Engineer: The target is an ASCH domain-containing protein from Candidatus Yanofskybacteria.

Target sequence: MANKTLILRFCSRDRKNFLEVKRGEKWVETRAAIERYAQIKKGDKLIFVCGRERLSKVVKRVAIHKSIQALFKKYKIKDVMPWVKTLTEVRNAYHSYSGYDAKIKKLGLIAWELK

Starting antibody Fv, numbered sequentially along each chain: VH: DVQLQESGPSLVKPSQTLSLTCSVTGDSISRGLWSWIRKFPGNRLEYMGYVGENDDTEYNPSLKSRISITRDTSKNQYYLDLNSVTTEDTATYYCANDQFDYWGQGTLVTVSA VL: DIVLTQSPATLSVTPGNSVSLSCRASQSIDTQLHWYQQKSHESPRLLIKAASTLLSGIPSRFSGSGSGTDFTLSINSVETEDFGMYFCQQVDLLPFTFGGGTKLEIK

Predicted complex (target, then binder):
Amino acid sequence: MANKTLILRFCSRDRKNFLEVKRGEKWVETRAAIERYAQIKKGDKLIFVCGRERLSKVVKRVAIHKSIQALFKKYKIKDVMPWVKTLTEVRNAYHSYSGYDAKIKKLGLIAWELK
Amino acid sequence: DVQLQESGPSLVKPSQTLSLTCSVTGDSISRGLWSWIRKFPGNRLEYMGYVGENDDTEYNPSLKSRISITRDTSKNQYYLDLNSVTTEDTATYYCANDQFDYWGQGTLVTVSA
Amino acid sequence: DIVLTQSPATLSVTPGNSVSLSCRASQSIDTQLHWYQQKSHESPRLLIKAASTLLSGIPSRFSGSGSGTDFTLSINSVETEDFGMYFCQQVDLLPFTFGGGTKLEIK
């Protein structure tokens, strides 16, 4: 059983999110649970890429949550989005991605614990 | 401007270790992923693996425990060691940077008795 | 491993005509696909990164499109220097596998 390694690329506009992972502030990474992300299991590796910087993290736990509300029953907002304070701001962040509302309703949110 | 150059033997006997060096100028190998790729006769390309920051490595499972990729940041060089070679390891070996926009010229290694 | 299937294996074209080369991935790789040209006795030359981003210095007759599993490299009005091998590479999931290539040759 070979562990998988998936590359997660951040554009320059998202450098803040990359640095939050690097500093350990953001220790839960989330995505809409499309097949590309759902393949990643406990023990798999994520390589975060921003410009010339690379950061490897081993996934310690993975789960799919059926909604944003369900996700934040388990995690504090600061663990997922350290610069955001309210659930309204969280919803606005997820809504800013094209098609994410529909994807989340259909597939849920996958959460990867990085520590 | 970034340049990569492979060096090492062009002929290796079966069961020996193939050892190659990639010398990098115009960029530092201390950051990013630094890769080895090979091209077999018949135009098949195979990604072999990388070495990166904090000596992080990931190897193609097809090479299992035969491969080791290491680096020396003080020399700005990184290295390929492939153990227990057979004639099936005859290929042109390339080094490449993490964005794959710079490649070495390639070095043909023939494995033959 | 992610398998990349390139088609056709060989494409014969008269200079001045346009062509499209196909690369299909065995699973979604988003847009994380590179296209290369490789001529005899040369290293691979990166043409297009991330499915559609043309590298500086590459002629504008080259373009790339696609996302998910289906990708296309297009060459508008093929020139004689364009003949050679073309490879796709996925850069989403290690190992960063390559397609089997398409040979572009003069008709």
């Amino acid at each position: 059983m070979a562990n998988k390694t998936l590359i997660l690329r951040f554009c320059s506009r998202d450098r803040k999110n990359f640095l939050e992972v690097k500093r350990g502030e953001k220790w839960v990474e989330t995505r809409a649970a499309i097949e590309r992300y759902a393949q990643i299991k406990k023990g798999d590796k994520l390589i975060f890429v921003c410009g010339r910087e690379r950061l490897s993290k081993v996934v310690k736990r993975v789960a799919i949550h059926k909604s944003i509300q369900a996700l934040f029953k388990k995690y504090k907002i600061k663990d997922v989005m350290p610069w955001v304070k309210t659930l309204t701001e969280v919803r606005n962040a997820y809504h800013s991605y094209s098609g994410y509302d529909a994807k989340i309703k259909k597939l849920g949110l996958i959460a990867w614990e990085l520590k | 401007d970034v340049q990569l150059q492979e060096s090492g033997p062009s002929l290796v006997k079966p069961s020996q270790t193939l050892s190659l060096t990639c010398s990098v100028t115009g960029d530092s190998i201390s950051r990013g992923l630094w890769s080895w790729i090979r091209k077999f006769p018949g135009n098949r390309l195979e990604y072999m693996g990388y070495v990166g920051e904090n000596d992080d490595t990931e190897y193609n499972p097809s090479l299992k425990s035969r491969i080791s990729i290491t680096r020396d940041t003080s020399k700005n060089q990184y290295y390929l060691d492939l153990n227990s070679v057979t004639t099936e390891d005859t290929a042109t070996y390339y080094c490449a940077n993490d964005q794959f926009d710079y490649w070495g010229q390639g070095t043909l290694v023939t494995v033959s008795a | 491993d992610i398998v990349l299937t390139q088609s056709p294996a060989t494409l014969s074209v008269t200079p001045g005509n346009s062509v499209s080369l196909s690369c299909r991935a065995s699973q979604s790789i988003d847009t994380q696909l590179h296209w290369y040209q490789q001529k005899s006795h040369e290293s691979p030359r990166l043409l297009i990164k991330a499915a559609s981003t043309l590298l500086s210095g590459i002629p504008s007759r080259f373009s790339g499109s696609g996302s998910g599993t289906d990708f296309t490299l297009s060459i508008n009005s093929v020139e004689t220097e364009d003949f050679g091998m073309y490879f796709c590479q996925q850069v989403d999931l290690l190992p960063f596998t390559f397609g089997g290539g398409t040979k572009l040759e003069i008709k």

Analyst: Every structure and binding effect discussed here is a computed prediction, not an experimental result.

Engineer: What happens with heavy-chain D56R and E58Y plus light-chain Q32D?

Analyst: The design ranks far lower, so the starting antibody remains the incumbent. Heavy-chain D56 and E58 both form salt bridges with target K45, and light-chain Q32 hydrogen-bonds to target R9. The variant has no reliable pose to inspect. Removing both acids and putting an arginine near a lysine may turn attraction into repulsion, but no swap is tested alone.

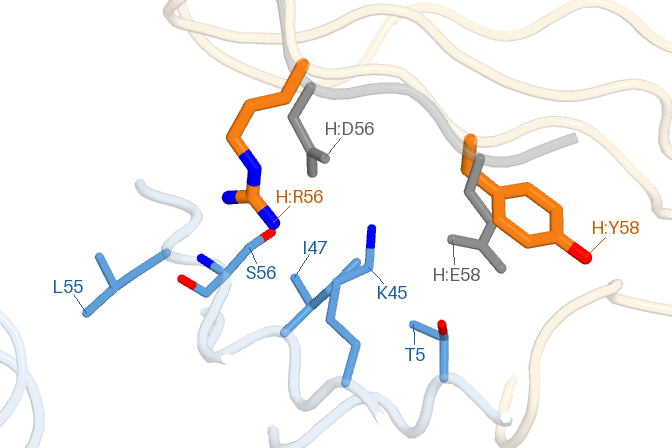
Heavy-chain D56R and E58Y, laid onto the earlier pose, near target T5, K45 and S56, with old side chains gray, new ones orange and target residues blue. In every panel, a dashed line is a polar contact in that particular model; the text follows the consensus of the predictions, so the two can differ.

Engineer: How about heavy-chain E58D with light-chain L93F?

Analyst: Predicted affinity rises, and this becomes the incumbent. Light-chain L93 rests against target L6, whereas the larger phenylalanine also reaches Q39. The shorter heavy-chain D58 keeps the hydrogen bond to target T5 but loses the K45 salt bridge, while the backbone of heavy-chain T57 gains a hydrogen bond to K45. Broader aromatic packing is a plausible reason, though either swap could contribute.

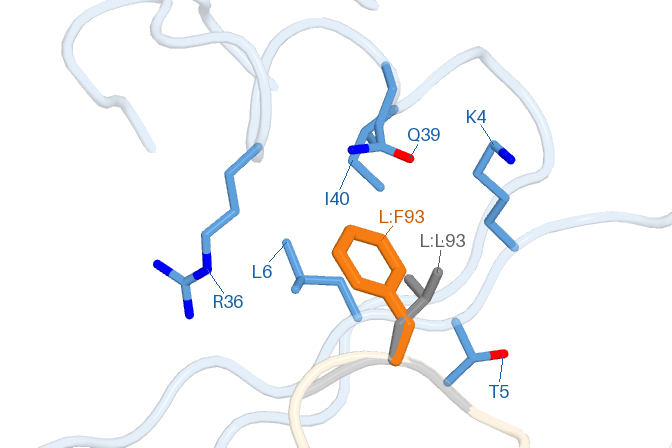
Light-chain L93F beside target L6, Q39 and I40.

Engineer: And heavy-chain D56S together with light-chain D92G?

Analyst: That ranks far below the incumbent and is dropped. Light-chain D92, in CDR-L3, pairs its backbone with target I7 and its charge with R36. Glycine removes the charge and may loosen the loop, while serine gives up the salt bridge from heavy-chain D56 to target K45. The variant cannot be placed with confidence, so these explanations are inferences.

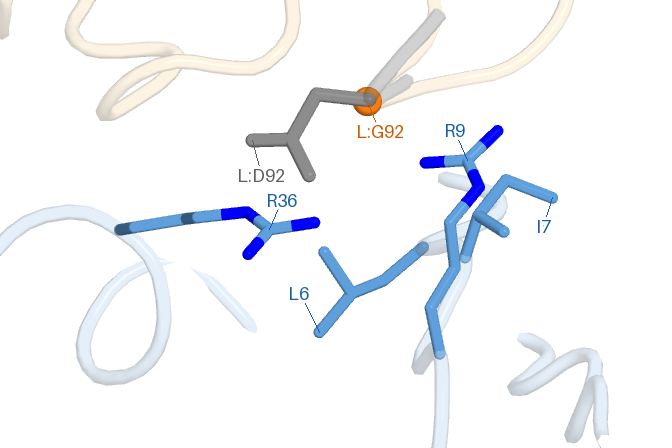
Light-chain D92G near target I7, R9 and R36.

Engineer: What do heavy-chain D27E and D56Q and light-chain Q32R do?

Analyst: Predicted affinity falls sharply, and the incumbent stays. No dependable complex emerges. Heavy-chain D27 forms a salt bridge with target R52, which glutamate could in principle keep, but glutamine at heavy-chain 56 cannot form one with target K45. Light-chain Q32R puts a positive charge where glutamine hydrogen-bonds to target R9, so repulsion is one possible cause.

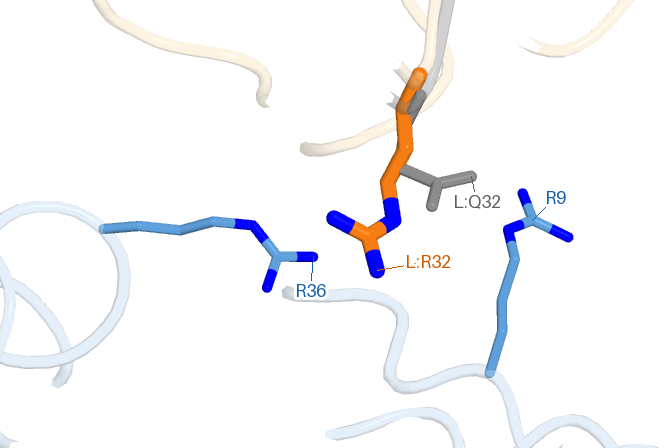
Light-chain Q32R with target R9 and R36.

Engineer: What about heavy-chain L33F and D56S?

Analyst: This design ranks higher and takes over as incumbent. In CDR-H1, heavy-chain F33 lies against target I47 as well as R54, which the leucine already touches. Heavy-chain G32 gains a backbone hydrogen bond to target R52, and light-chain L94 now meets target I7. Heavy-chain S56 holds no lasting contact, and heavy-chain Y50 and T57 let go of target K45.

The acid at heavy-chain 56 is therefore dispensable here, which points toward light-chain D92G as the trouble in the earlier pairing.

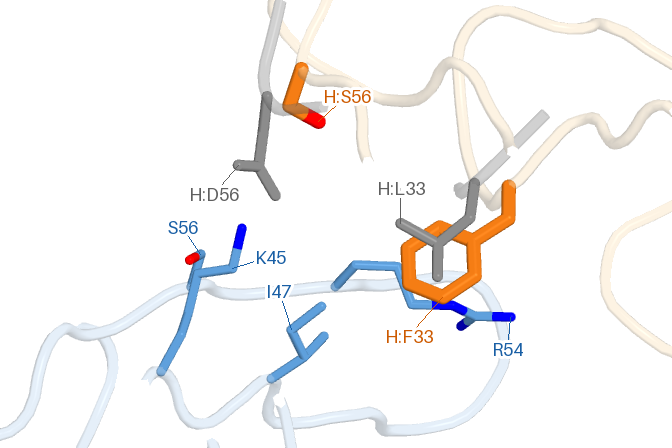
Heavy-chain L33F and D56S among target K45, I47, R54 and S56.

Engineer: How does heavy-chain E53S fare with light-chain F93L?

Analyst: It ranks lower, so neither swap is kept. Heavy-chain 53 only grazes target R54 with either side chain. Light-chain F93 now spans target L6, Q39 and I40, while leucine reaches only L6. That lost packing is the likelier cause, and a regained hydrogen bond from heavy-chain D58 to target T5 does not appear to compensate.

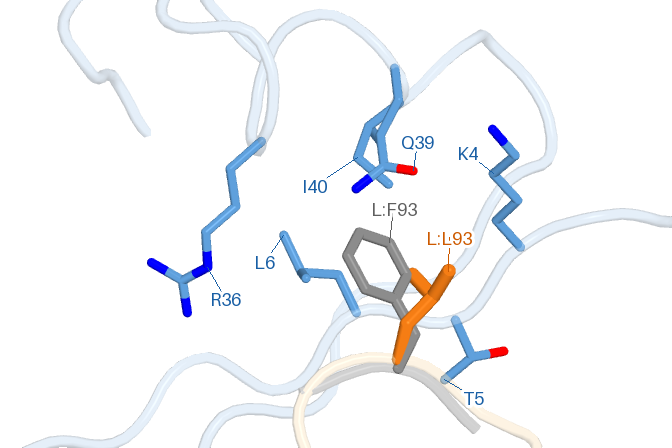
Light-chain F93L alongside target L6, Q39 and I40.

Engineer: Take heavy-chain D27W and R31Q with light-chain I29R.

Analyst: Predicted affinity falls steeply, leaving the incumbent in place. Tryptophan cannot preserve the salt bridge from heavy-chain D27 to target R52. Heavy-chain R31 only skims target R52 and E53, and light-chain I29 sits at the fringe of target R36, where another arginine could be repelled. With no trustworthy pose, the blame cannot be divided.

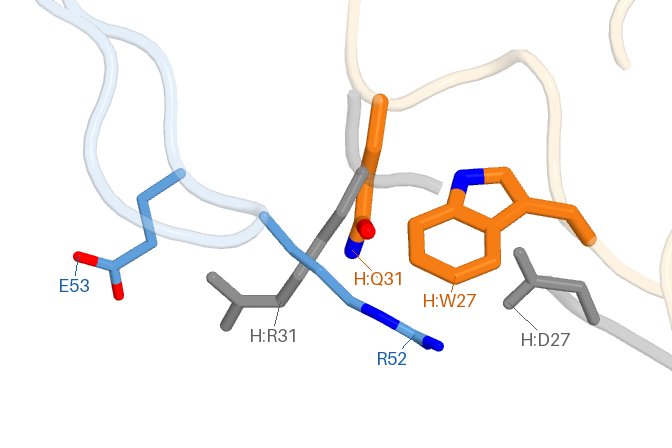
Heavy-chain D27W and R31Q near target R52 and E53.

Engineer: What comes of heavy-chain F33V with light-chain S28D and V91I?

Analyst: The design ranks higher, and all three swaps enter the incumbent. Light-chain D28 presses against target R36, which serine only brushes, and its negative charge plausibly suits that arginine. Light-chain I91 keeps valine's packing and backbone hydrogen bond with target R9. Heavy-chain V33 retains target R54 but leaves I47.

Hydrogen bonds from heavy-chain G32 to target R52 and from light-chain Q27 to target Q39 disappear, so the contacts only partly explain the gain.

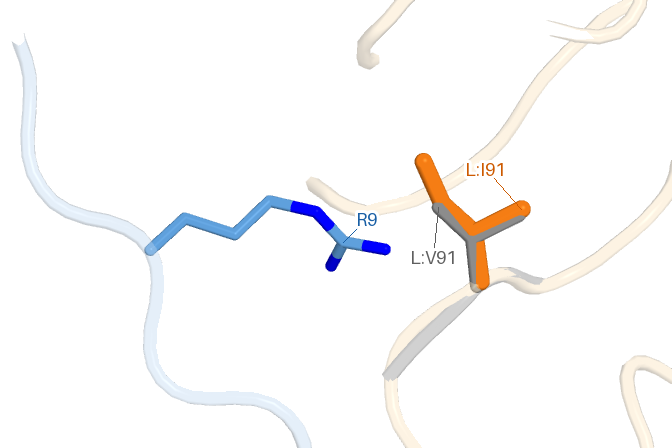
Light-chain V91I next to target R9.

Engineer: And light-chain I91V with F96H?

Analyst: The ranking is about the same, and the incumbent holds. Light-chain V91 keeps the backbone hydrogen bond to target R9 but loses the packing. At light-chain 96, histidine makes only glancing contact with target I7, where phenylalanine sits snugly. Light-chain F93 also slips off target I40. These nonpolar contacts seem to have some slack.

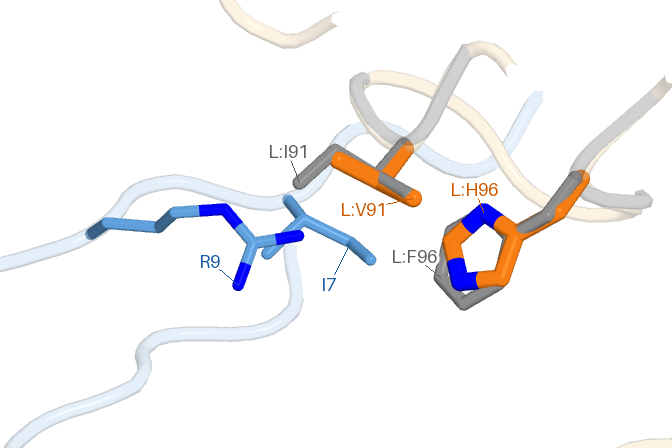
Light-chain I91V and F96H with target I7 and R9.

Engineer: What about light-chain Q32E and F96L?

Analyst: Predicted affinity hardly moves, so the swaps are set aside. Light-chain E32 turns the hydrogen bond with target R9 into a salt bridge, while light-chain L96 scarcely reaches target I7 and light-chain F93 loses target I40. A gain in charge pairing might offset thinner packing, or neither change may matter much.

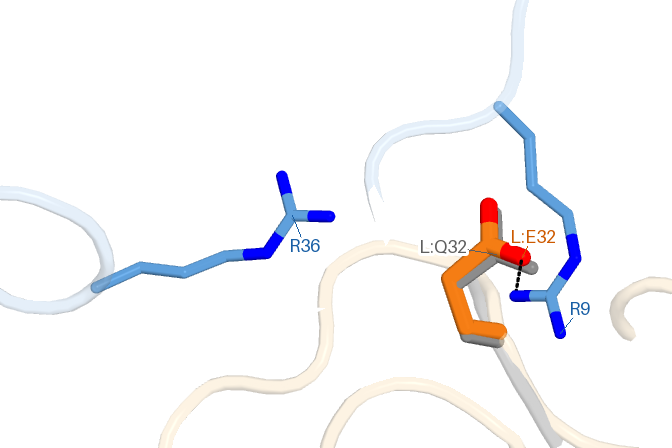
Light-chain Q32E beside target R9 and R36.

Engineer: How do heavy-chain V33G and Y50F compare?

Analyst: They rank roughly level with the incumbent, which stays. Glycine gives up the contact between heavy-chain 33 and target R54. Heavy-chain F50 now leans on that arginine, whereas tyrosine merely grazes target I47, so the ring may stand in for the valine. Heavy-chain D98 also loses a salt bridge with target R52.

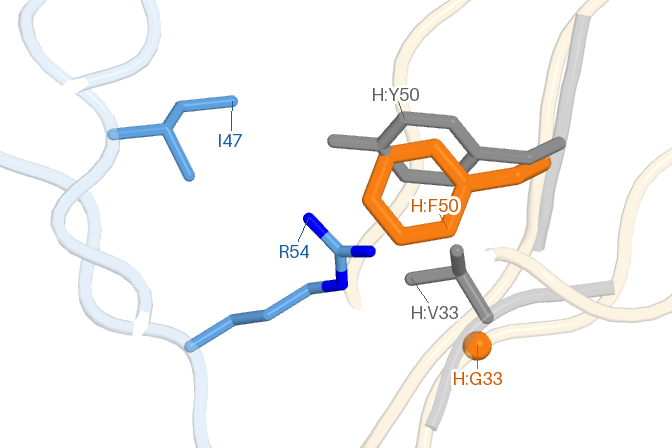
Heavy-chain V33G and Y50F near target I47 and R54.

Engineer: And heavy-chain R31K and Y50F with light-chain I91V?

Analyst: There is no clear change in predicted affinity, and nothing is carried forward. Heavy-chain 31 hydrogen-bonds to target R52 through its backbone, which lysine supplies just as arginine does. Light-chain V91 keeps both the backbone bond and the packing with target R9. Heavy-chain F50 makes no persistent contact, but the tyrosine offers little to lose.

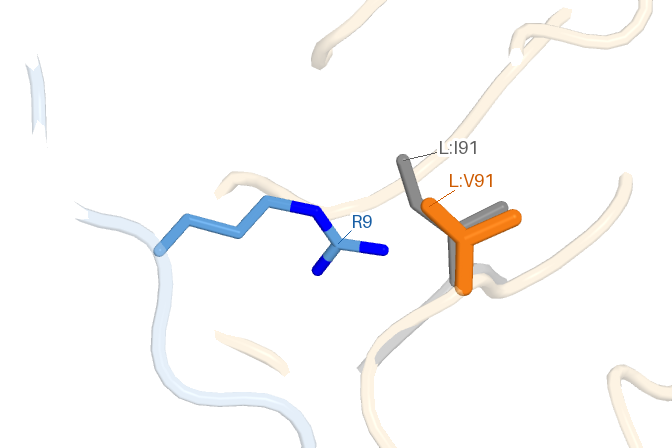
Light-chain I91V at target R9.

Engineer: What does heavy-chain V33F do alongside light-chain Q32D?

Analyst: The pair ranks lower and is not adopted. Light-chain D32 replaces a hydrogen bond to target R9 with salt bridges to R9 and R36. Heavy-chain F33 contacts target R54 as valine does, without recovering I47. The contacts do not explain the decline. Burying a charge costs favorable interactions with water, and the ring may fit less well here, but both ideas are conjecture.

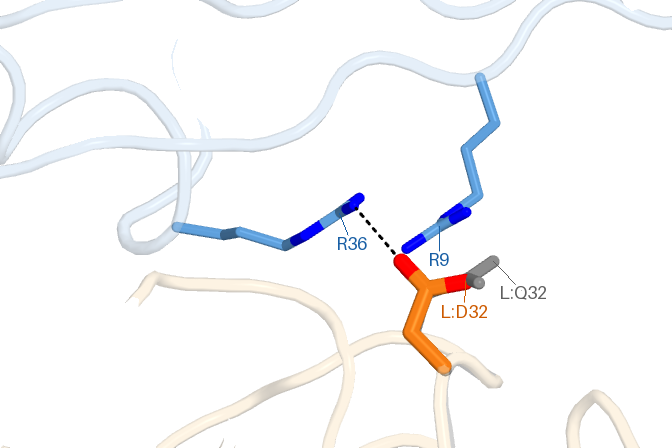
Light-chain Q32D with target R9 and R36.

Engineer: Consider heavy-chain S28D with light-chain F93L.

Analyst: Predicted affinity falls, and the incumbent is unchanged. Heavy-chain S28 is at the edge of target R52, and aspartate finds no stable partner. Light-chain F93 covers target K4, L6, Q39 and I40, whereas leucine meets just T5 and L6, though light-chain Q27 regains its hydrogen bond to target Q39. This reversion now ranks lower with two different companions, which strengthens the case for the ring.

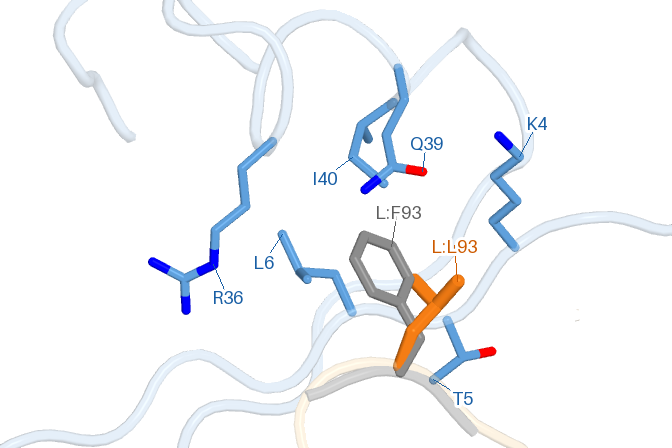
Light-chain F93L among target K4, T5, L6, Q39 and I40.

Engineer: What about heavy-chain G32L and light-chain D28E?

Analyst: The design ranks about even, so the incumbent remains. Heavy-chain L32 settles against target R52, which glycine hardly reaches, but heavy-chain R31 and D98 lose their polar links to that arginine. The longer light-chain E28 only brushes target E35 and R36, giving up aspartate's closer fit to R36. The gains and losses may cancel.

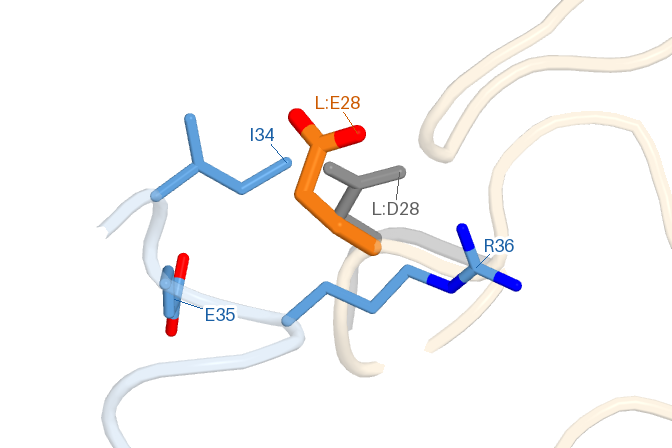
Light-chain D28E near target I34, E35 and R36.

Engineer: And heavy-chain R31E with light-chain D30Y and D92L?

Analyst: It ranks much lower and is discarded. Light-chain D30 and D92 both form salt bridges with target R36, which neither tyrosine nor leucine can do. Heavy-chain 31 binds target R52 through its backbone, so that swap is less suspect. The pose is too uncertain to read, but stripping these acids from R36 is a likely cause.

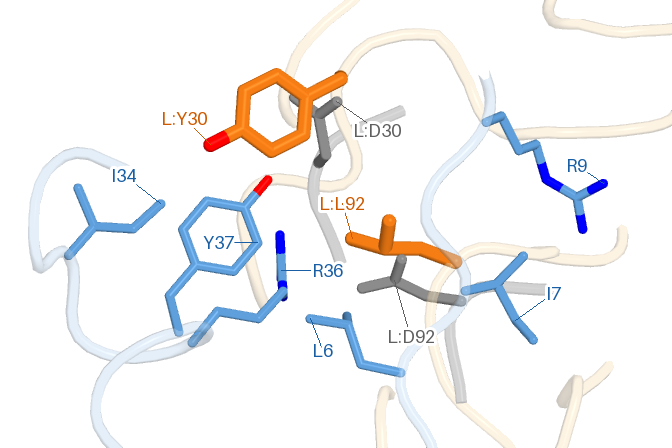
Light-chain D30Y and D92L around target I7, R9 and R36.

Engineer: Which design is best overall?

Analyst: The incumbent carrying heavy-chain L33V, D56S and E58D and light-chain S28D, V91I and L93F. It ranks far higher than the start, and its interface is predicted with confidence.

Its sequence: VH: DVQLQESGPSLVKPSQTLSLTCSVTGDSISRGVWSWIRKFPGNRLEYMGYVGENDSTDYNPSLKSRISITRDTSKNQYYLDLNSVTTEDTATYYCANDQFDYWGQGTLVTVSA VL: DIVLTQSPATLSVTPGNSVSLSCRASQDIDTQLHWYQQKSHESPRLLIKAASTLLSGIPSRFSGSGSGTDFTLSINSVETEDFGMYFCQQIDFLPFTFGGGTKLEIK

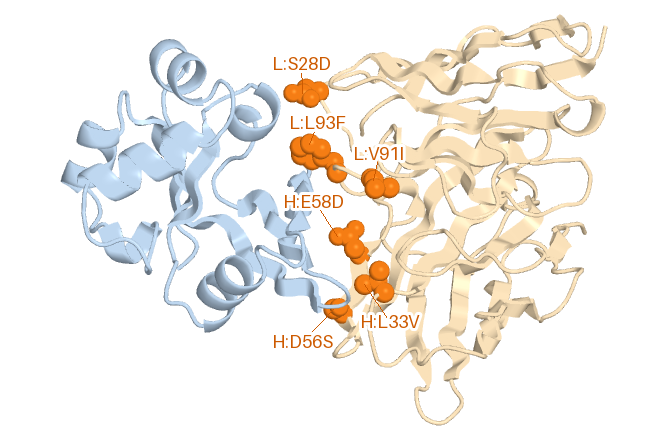
The whole final complex, with the target pale blue, the binder pale orange and side chains that differ from the start shown as orange spheres.

Engineer: So what does this target want from a binder?

Analyst: The predictions favor acids facing its basic residues: light-chain D30 and D92 at target R36, with light-chain D28 alongside, heavy-chain D27 and D98 at target R52, and heavy-chain D58 at target K45. CDR-L3 anchors the interface through backbone hydrogen bonds from light-chain 91, 92 and 94 to target R9, I7 and T5. The best-supported side-chain preference is phenylalanine over leucine at light-chain 93, across target K4, L6, Q39 and I40.

Valine or isoleucine serves at light-chain 91, glutamine or glutamate at light-chain 32, and valine at heavy-chain 33, while light-chain 96 and heavy-chain 50 tolerate some change. Because swaps come in groups, the cautions are inferred: avoid removing the acids around target R36 and R52, avoid new arginines facing target R9, R36 or K45, and do not assume that an extra salt bridge raises predicted affinity.